Interviewer: The target is a Rap1a immunity protein domain-containing protein from Sphingobium, possibly just one domain of it, and the binder is a nanobody.

Target: MFETGATLLAKCRNKAPEYALACTAYVVGVVDGIRKDVFIGRARPVCWPDSMSAVEARRLTVAYLERWPDQRSAPASVLVSVALNERWPCQK

Starting design: QVQLQESGGGLVQAGGSLRLSCVASGRTSSIYYQVWFRQAPGKERKFVAAIVDGSTEYAESVKGRFTISRDNAKNTVHLQMNSLKPEDTAVYYCHSVDFDNSKQYWGKGTQVTVSS

Here is the predicted structure of the unmutated complex.
Amino acid sequence: MFETGATLLAKCRNKAPEYALACTAYVVGVVDGIRKDVFIGRARPVCWPDSMSAVEARRLTVAYLERWPDQRSAPASVLVSVALNERWPCQK
Amino acid sequence: QVQLQESGGGLVQAGGSLRLSCVASGRTSSIYYQVWFRQAPGKERKFVAAIVDGSTEYAESVKGRFTISRDNAKNTVHLQMNSLKPEDTAVYYCHSVDFDNSKQYWGKGTQVTVSS
């Protein structure tokens, strides 16, 4: 894995523009990777709307990482997934 | 609600093996994301391994030595720990997320002690 929740959050918190870009690009890359795995049948469907924006995905991810410091050592890709599934669970 | 119970911890010599289990009980039908974390004395909890819908991920320090698996019929996740090192000494916590209900659960932990 390239990022943990902690390293991703540090990038997302950094005011420098290259880190803001890195934060957003990582989150979007994870979203696209998960949707590809769903498309090819390697993962269960997600209930994230197709219209979810990069800004919204980033915001939800950062909020999740801020709220749960004990999880930050986990792979950032897993935590992005958990954050978005928290917002759009497949069943309520 | 869901309750998690870890078992299988203990004292083992370096190079040895242990198998941890985490049994989920209660309303478990939509739990398919499970994680092991560990916490050494005076340290923060650290990720060990995750299983998400059959896919696995490992912390670099345990890759090749530990294996996570899930028995869906028994609502049980296992962590097979081989080639144990003193650095693996910690309390191991099971963590699960119910994506359908947006709920998160932690077990009480099981102690693993690896002597040199």

How does the binder sit?

Designer: Its CDR1 and CDR3 residues Tyr33, Val97 and Phe99 gather around the target's helical Val82. Its Tyr32 and Asp53 meet the target's loop residue Arg44, while framework residues Phe37 and Phe47 lie against the target's stretch from Gln71 to Pro75. Numbering is sequential along each chain, without an antibody scheme. All structures and outcomes here are computed, not measured.

Interviewer: Each design is compared with the best so far, the reference. What does Y33R/F99L do to affinity?

Designer: It lowers predicted affinity sharply. The binder's Tyr33 and Phe99 both cover the target's Val82, and without them no reliable pose emerges. Losing two rings from a nonpolar patch is a plausible cause, but I can't divide the blame.

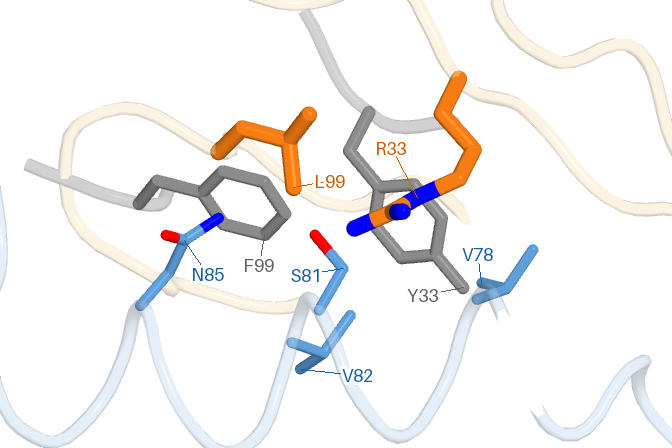
Y33R/F99L near target Val78, Ser81, Val82 and Asn85, with old side chains gray, new ones orange and target residues blue. Here and below, any dashes link polar atoms that lie close in one sampled model; the text follows the consensus of the predictions, so the two can differ.

Interviewer: Is the V97F variant a stronger binder?

Designer: Yes, much stronger in the prediction. In CDR3, valine reaches only the target's Val82, whereas phenylalanine also lies against Asn85 and Glu86. The broad ring probably fills space along the helix that valine leaves empty. This becomes the reference.

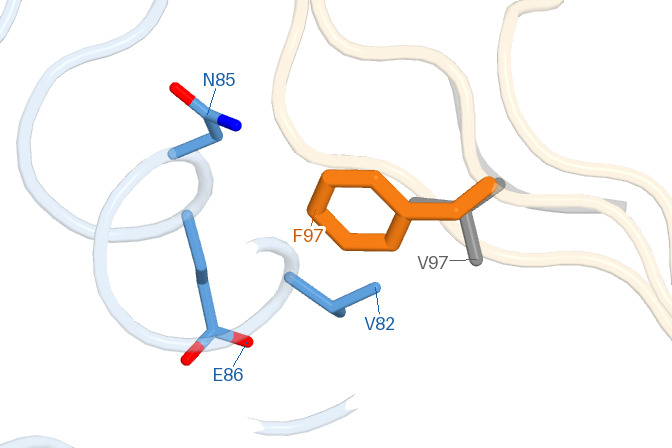
V97F with target Val82, Asn85 and Glu86.

Interviewer: What does Y33F/V52I/D100Y do to the strength of the complex?

Designer: It weakens the modelled complex. The binder's Phe33 keeps tyrosine's contacts with target Val78 and Val82, and Ile52 in CDR2 sits more fully against Val78. But in CDR3, Tyr100 loses the backbone hydrogen bond that aspartate makes to target Gln91. That may outweigh the added packing, though no edit is isolated.

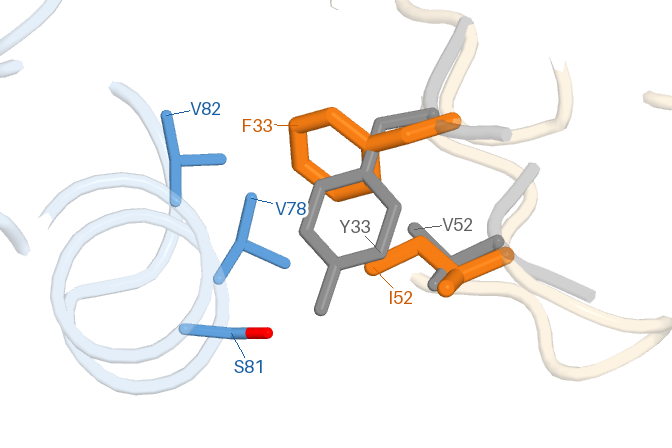
Y33F and V52I with target Val78, Ser81 and Val82.

Interviewer: Can you tell me whether D53G/F97L improves or worsens binding?

Designer: It worsens predicted binding considerably. Glycine at binder position 53 gives up a salt bridge to the target's Arg44 and a hydrogen bond to its backbone. Leucine at 97 only grazes target Val82 and Glu86. Two separate footholds loosen together, and either could matter.

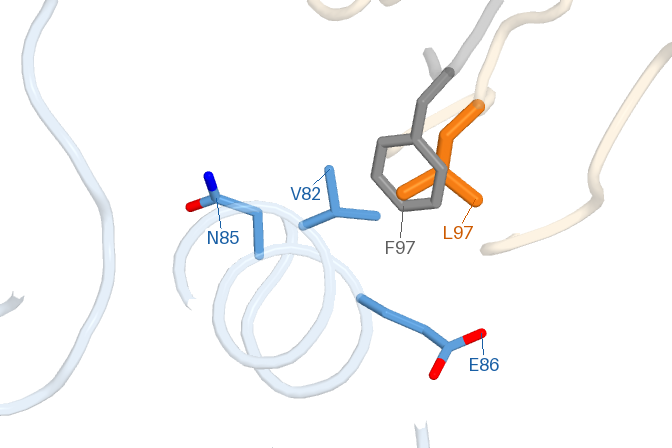
F97L with target Val82, Asn85 and Glu86.

Interviewer: How does D53L/D100Y/N101Y affect affinity?

Designer: Computed affinity falls steeply. The binder's Leu53 cannot replace aspartate's polar bonds to target Arg44. Tyr100 rests against target Cys90 and Gln91 without the backbone bond, and Tyr101 finds no lasting partner. The binder's Ser102 also lets go of target Glu86. The added bulk seems poor compensation for those bonds.

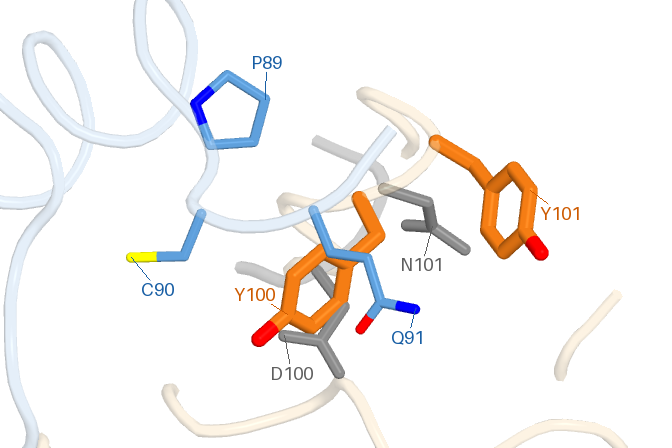
D100Y and N101Y with target Pro89, Cys90 and Gln91.

Interviewer: Does Y32E/F99R make a stronger binder?

Designer: Yes, it is predicted to be stronger. The binder's Glu32 turns simple packing against target Arg44 into a salt bridge. Arg99 gives up phenylalanine's contact with target Val82, but hydrogen-bonds to the backbone of Pro45 and keeps the backbone pairing with Cys90. It lies close to the target's positive Arg44, a repulsion that Glu32 may offset. Both edits join the reference.

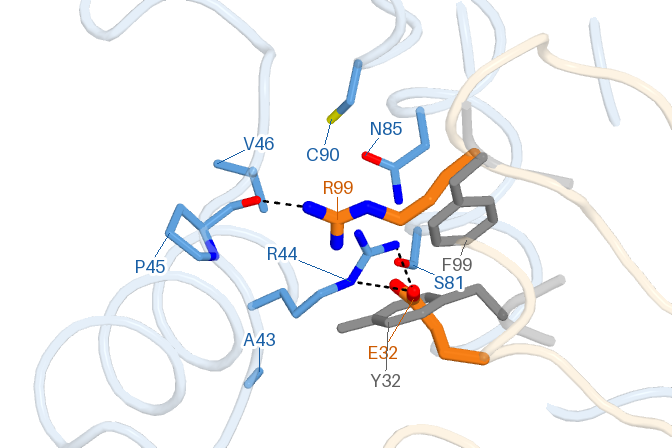
F99R and Y32E with target Ala43, Arg44, Pro45, Val46, Ser81, Asn85 and Cys90.

Interviewer: What happens to the strength of the complex with R27Y/G54R/S102G?

Designer: The modelled complex strengthens. Position 27 in CDR1 hardly meets the target before or after. Arg54 in CDR2 gains a hydrogen bond through its backbone to target Arg42, while Gly102 surrenders serine's bond to the backbone of target Glu86. Glycine may let CDR3 settle differently, since the binder's Gln104 now touches target Trp68. No edit can take sole credit, and all three carry forward.

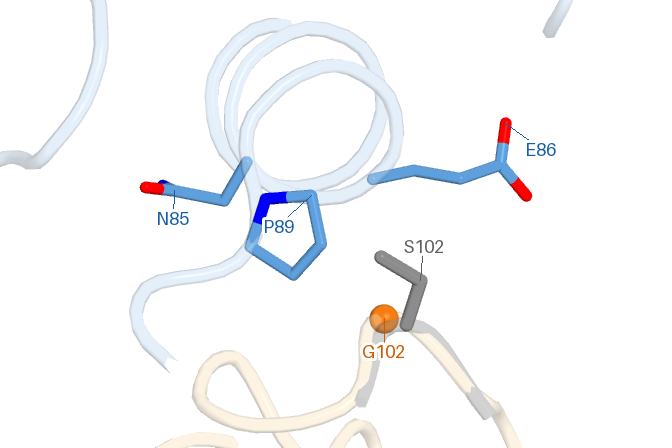
S102G with target Asn85, Glu86 and Pro89.

Interviewer: Does D100I/Q104L improve or worsen binding?

Designer: It worsens it, by the prediction. In this reference, the binder's Asp100 forms a salt bridge with target Arg44 as well as the backbone bond to Gln91, and isoleucine loses both. Leu104 in CDR3 lies against target Tyr64 and Trp68 but cannot make glutamine's hydrogen bonds to Tyr64 and Gln71. Both sites appear to prefer polar partners.

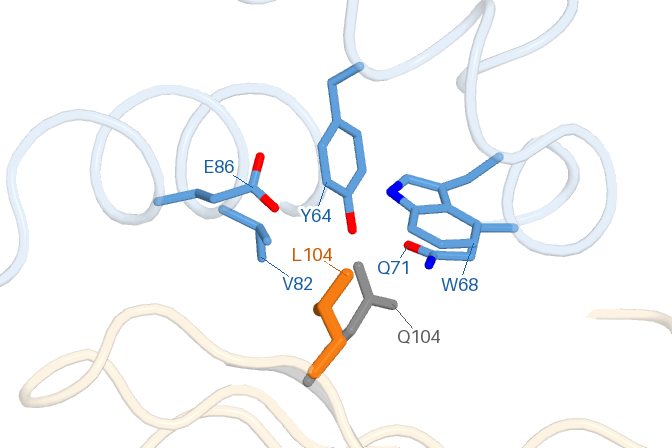
Q104L with target Tyr64, Trp68, Gln71, Val82 and Glu86.

Interviewer: What does F97L/D100L do to affinity?

Designer: It lowers the expected affinity. The binder's Leu97 touches the same three target residues as phenylalanine, though presumably with less surface. Leu100 keeps the backbone bond to target Gln91 but loses the Arg44 salt bridge. Preserving that backbone bond is evidently not enough here.

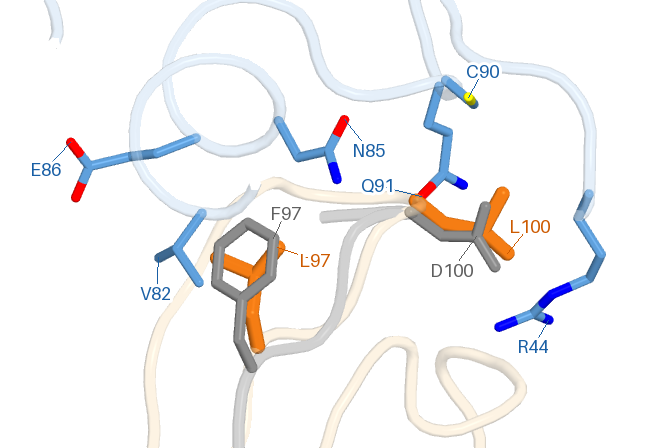
D100L and F97L with target Arg44, Val82, Asn85, Glu86, Cys90 and Gln91.

Interviewer: Is F97V/R99Y/D100G a stronger binder?

Designer: No, it is predicted to be far weaker. The binder's Val97 retreats to target Val82 alone. Tyr99 loses arginine's hydrogen bonds to the backbone of target Arg44 and Pro45, and Gly100 has no side chain for a salt bridge. The backbone pairing with target Cys90 and Gln91 survives, which suggests the side chains supply much of the grip.

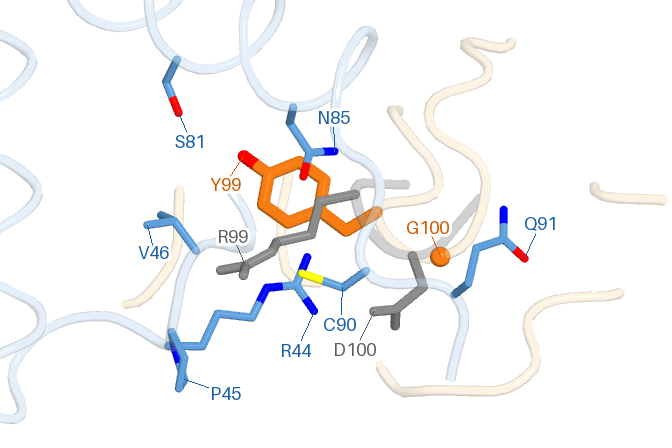
R99Y and D100G with target Arg44, Pro45, Val46, Ser81, Asn85, Cys90 and Gln91.

Interviewer: What does Y58F/D100E/N101I do to the strength of the complex?

Designer: Nothing notable in the model, so the reference stays. The binder's Glu100 retains the salt bridge to target Arg44 and pairs its backbone with Cys90 and Gln91. Positions 58 and 101 are marginal contacts before and after. Keeping a negative charge at 100 may be why this combination is tolerated.

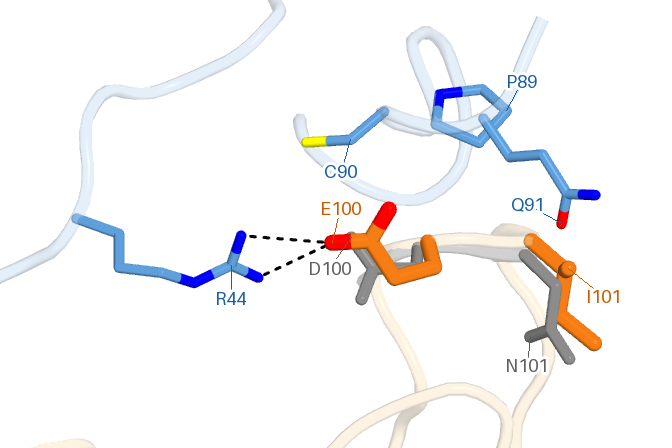
D100E and N101I with target Arg44, Pro89, Cys90 and Gln91.

Interviewer: Can you tell me whether D53E/N101D helps or hurts binding?

Designer: Neither; the prediction looks neutral. By now the binder's Asp53 rests against target Ala43 instead of bonding to Arg44, and glutamate does the same. Asp101, like asparagine, merely brushes target Pro89. Neither added length nor added charge finds a new partner.

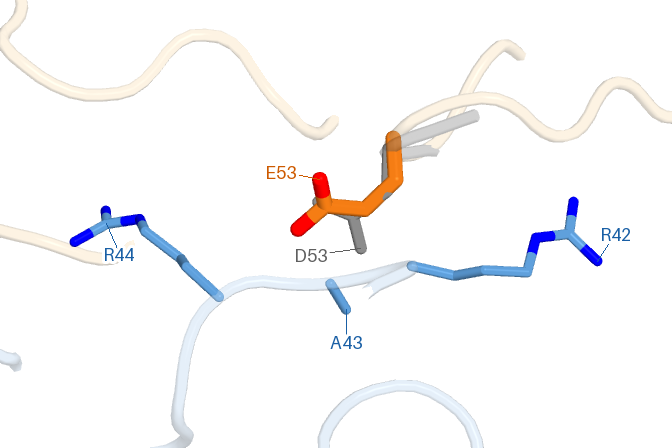
D53E with target Arg42, Ala43 and Arg44.

Interviewer: What is the effect of V52I/G102F on affinity?

Designer: Predicted affinity drops a long way. The binder's Ile52 touches target Val78 just as valine does, Phe102 gains packing against target Glu86, and Arg54 loses its bond to target Arg42. Those contacts don't explain so large a drop. A bulky ring replacing flexible glycine might strain CDR3, but isoleucine could also contribute.

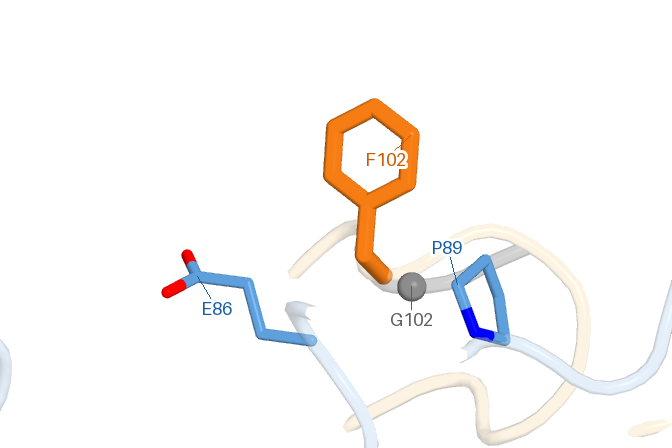
G102F with target Glu86 and Pro89.

Interviewer: Is the N101F variant a stronger binder?

Designer: No, it is expected to bind about as well. The ring settles against target Gln91, where asparagine only skims Pro89, so this edge position seems to offer little. The binder's Arg54 loses its bond to target Arg42 here too, which suggests that bond is dispensable.

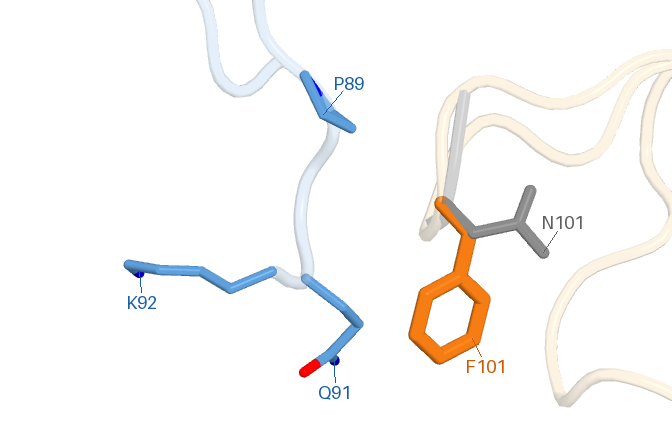
N101F with target Pro89, Gln91 and Lys92.

Interviewer: How does E32Y/R99E/G102E change the strength of the complex?

Designer: It greatly weakens the computed complex. The binder's Tyr32 loses the salt bridge to target Arg44. Glu99 might seem a natural partner for that arginine, yet it forms no bridge, and the backbone-directed bonds to target Arg44, Pro45 and Cys90 all vanish. Glu102 adds no firm contact and brings negative charge near target Glu86. Any of the three could contribute.

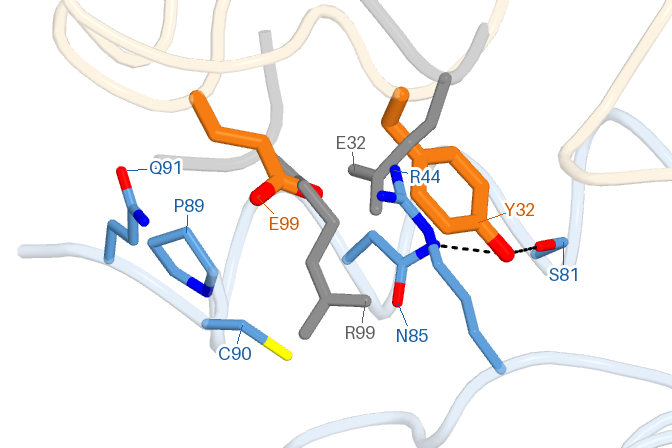
R99E and E32Y, with the old binder laid onto the new pose, beside target Arg44, Ser81, Asn85, Pro89, Cys90 and Gln91.

Interviewer: Does F97S improve or worsen binding?

Designer: It worsens predicted binding. Serine scarcely reaches the target's Val82 and leaves Asn85 and Glu86 altogether. As a lone edit, it supports the idea that this site needs a large nonpolar surface.

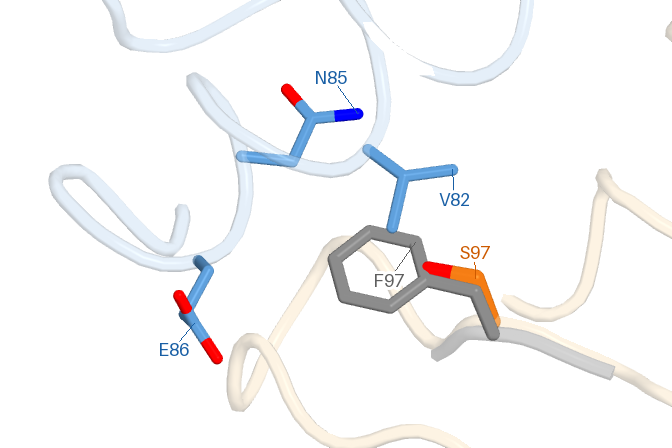
F97S with target Val82, Asn85 and Glu86.

Interviewer: And what does F97K do to affinity?

Designer: It lowers modelled affinity drastically, even though lysine forms a salt bridge with target Glu86 and a hydrogen bond to the backbone of Val82. The ring is gone, and the binder's Glu32 leaves target Arg44 for Val82 and Asn85. Placing a charge on this partly nonpolar patch probably costs more than the new bonds repay.

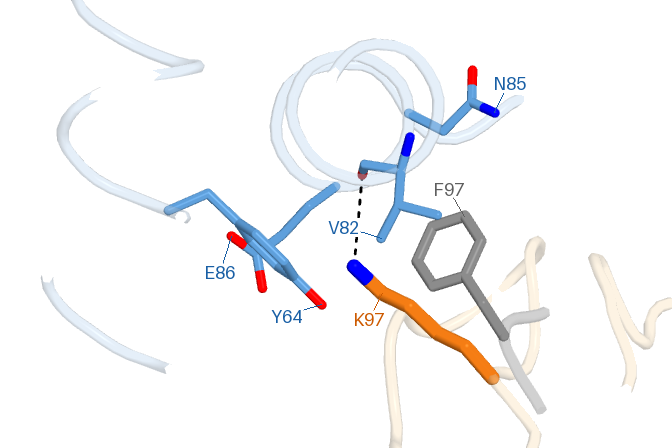
F97K with target Tyr64, Val82, Asn85 and Glu86.

Interviewer: Is D53W/D100W a stronger binder?

Designer: No, the prediction is weaker. The binder's Trp53 spreads over target Arg42, Ala43 and Arg44 and hydrogen-bonds to the Arg42 backbone. Trp100 lies against target Cys90 and Lys92 but loses both the Arg44 salt bridge and the Gln91 backbone bond. Removing two acids near an arginine-bearing loop may outweigh the extra surface.

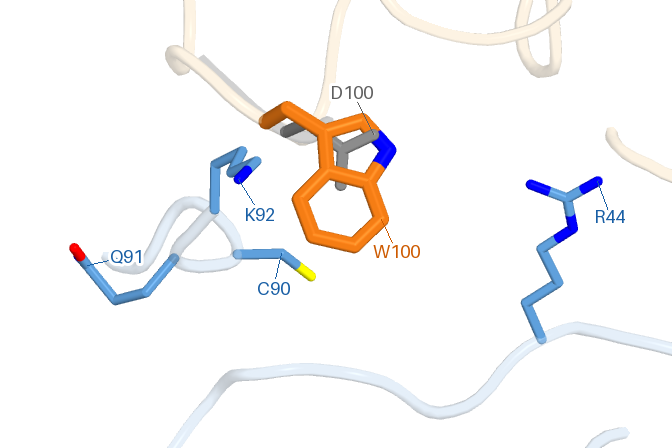
D100W with target Arg44, Cys90, Gln91 and Lys92.

Interviewer: Which design comes out best overall?

Designer: The one carrying R27Y/Y32E/G54R/V97F/F99R/S102G. It has a confidently modelled interface and is predicted to bind far better than the start.

Final design: QVQLQESGGGLVQAGGSLRLSCVASGYTSSIEYQVWFRQAPGKERKFVAAIVDRSTEYAESVKGRFTISRDNAKNTVHLQMNSLKPEDTAVYYCHSFDRDNGKQYWGKGTQVTVSS

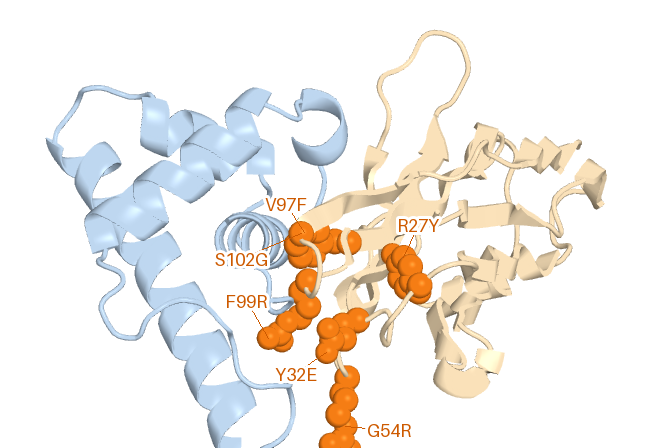
The whole final complex, with the target pale blue, the binder pale orange and side chains that differ from the start as orange spheres.

Interviewer: What does this target want from a binder?

Designer: The predictions favor an aromatic ring at binder position 97, covering the target's Val82, Asn85 and Glu86. That is the clearest lesson, because single edits support it. They also favor acids at 32 and 100 around the target's Arg44, with Arg99 bonding to that loop's backbone and the CDR3 backbone pairing with target Cys90 and Gln91.

On less direct evidence, they favor keeping the binder's Tyr33 against the helix, Gln104 bonded to target Tyr64 and Gln71, and a small residue at 102. Framework Phe37 and Phe47 provide packing that no edit tests, while position 101 tolerates varied side chains. What they disfavor is shrinking or charging position 97, and trading the polar network around the target's Arg44 for hydrophobic bulk.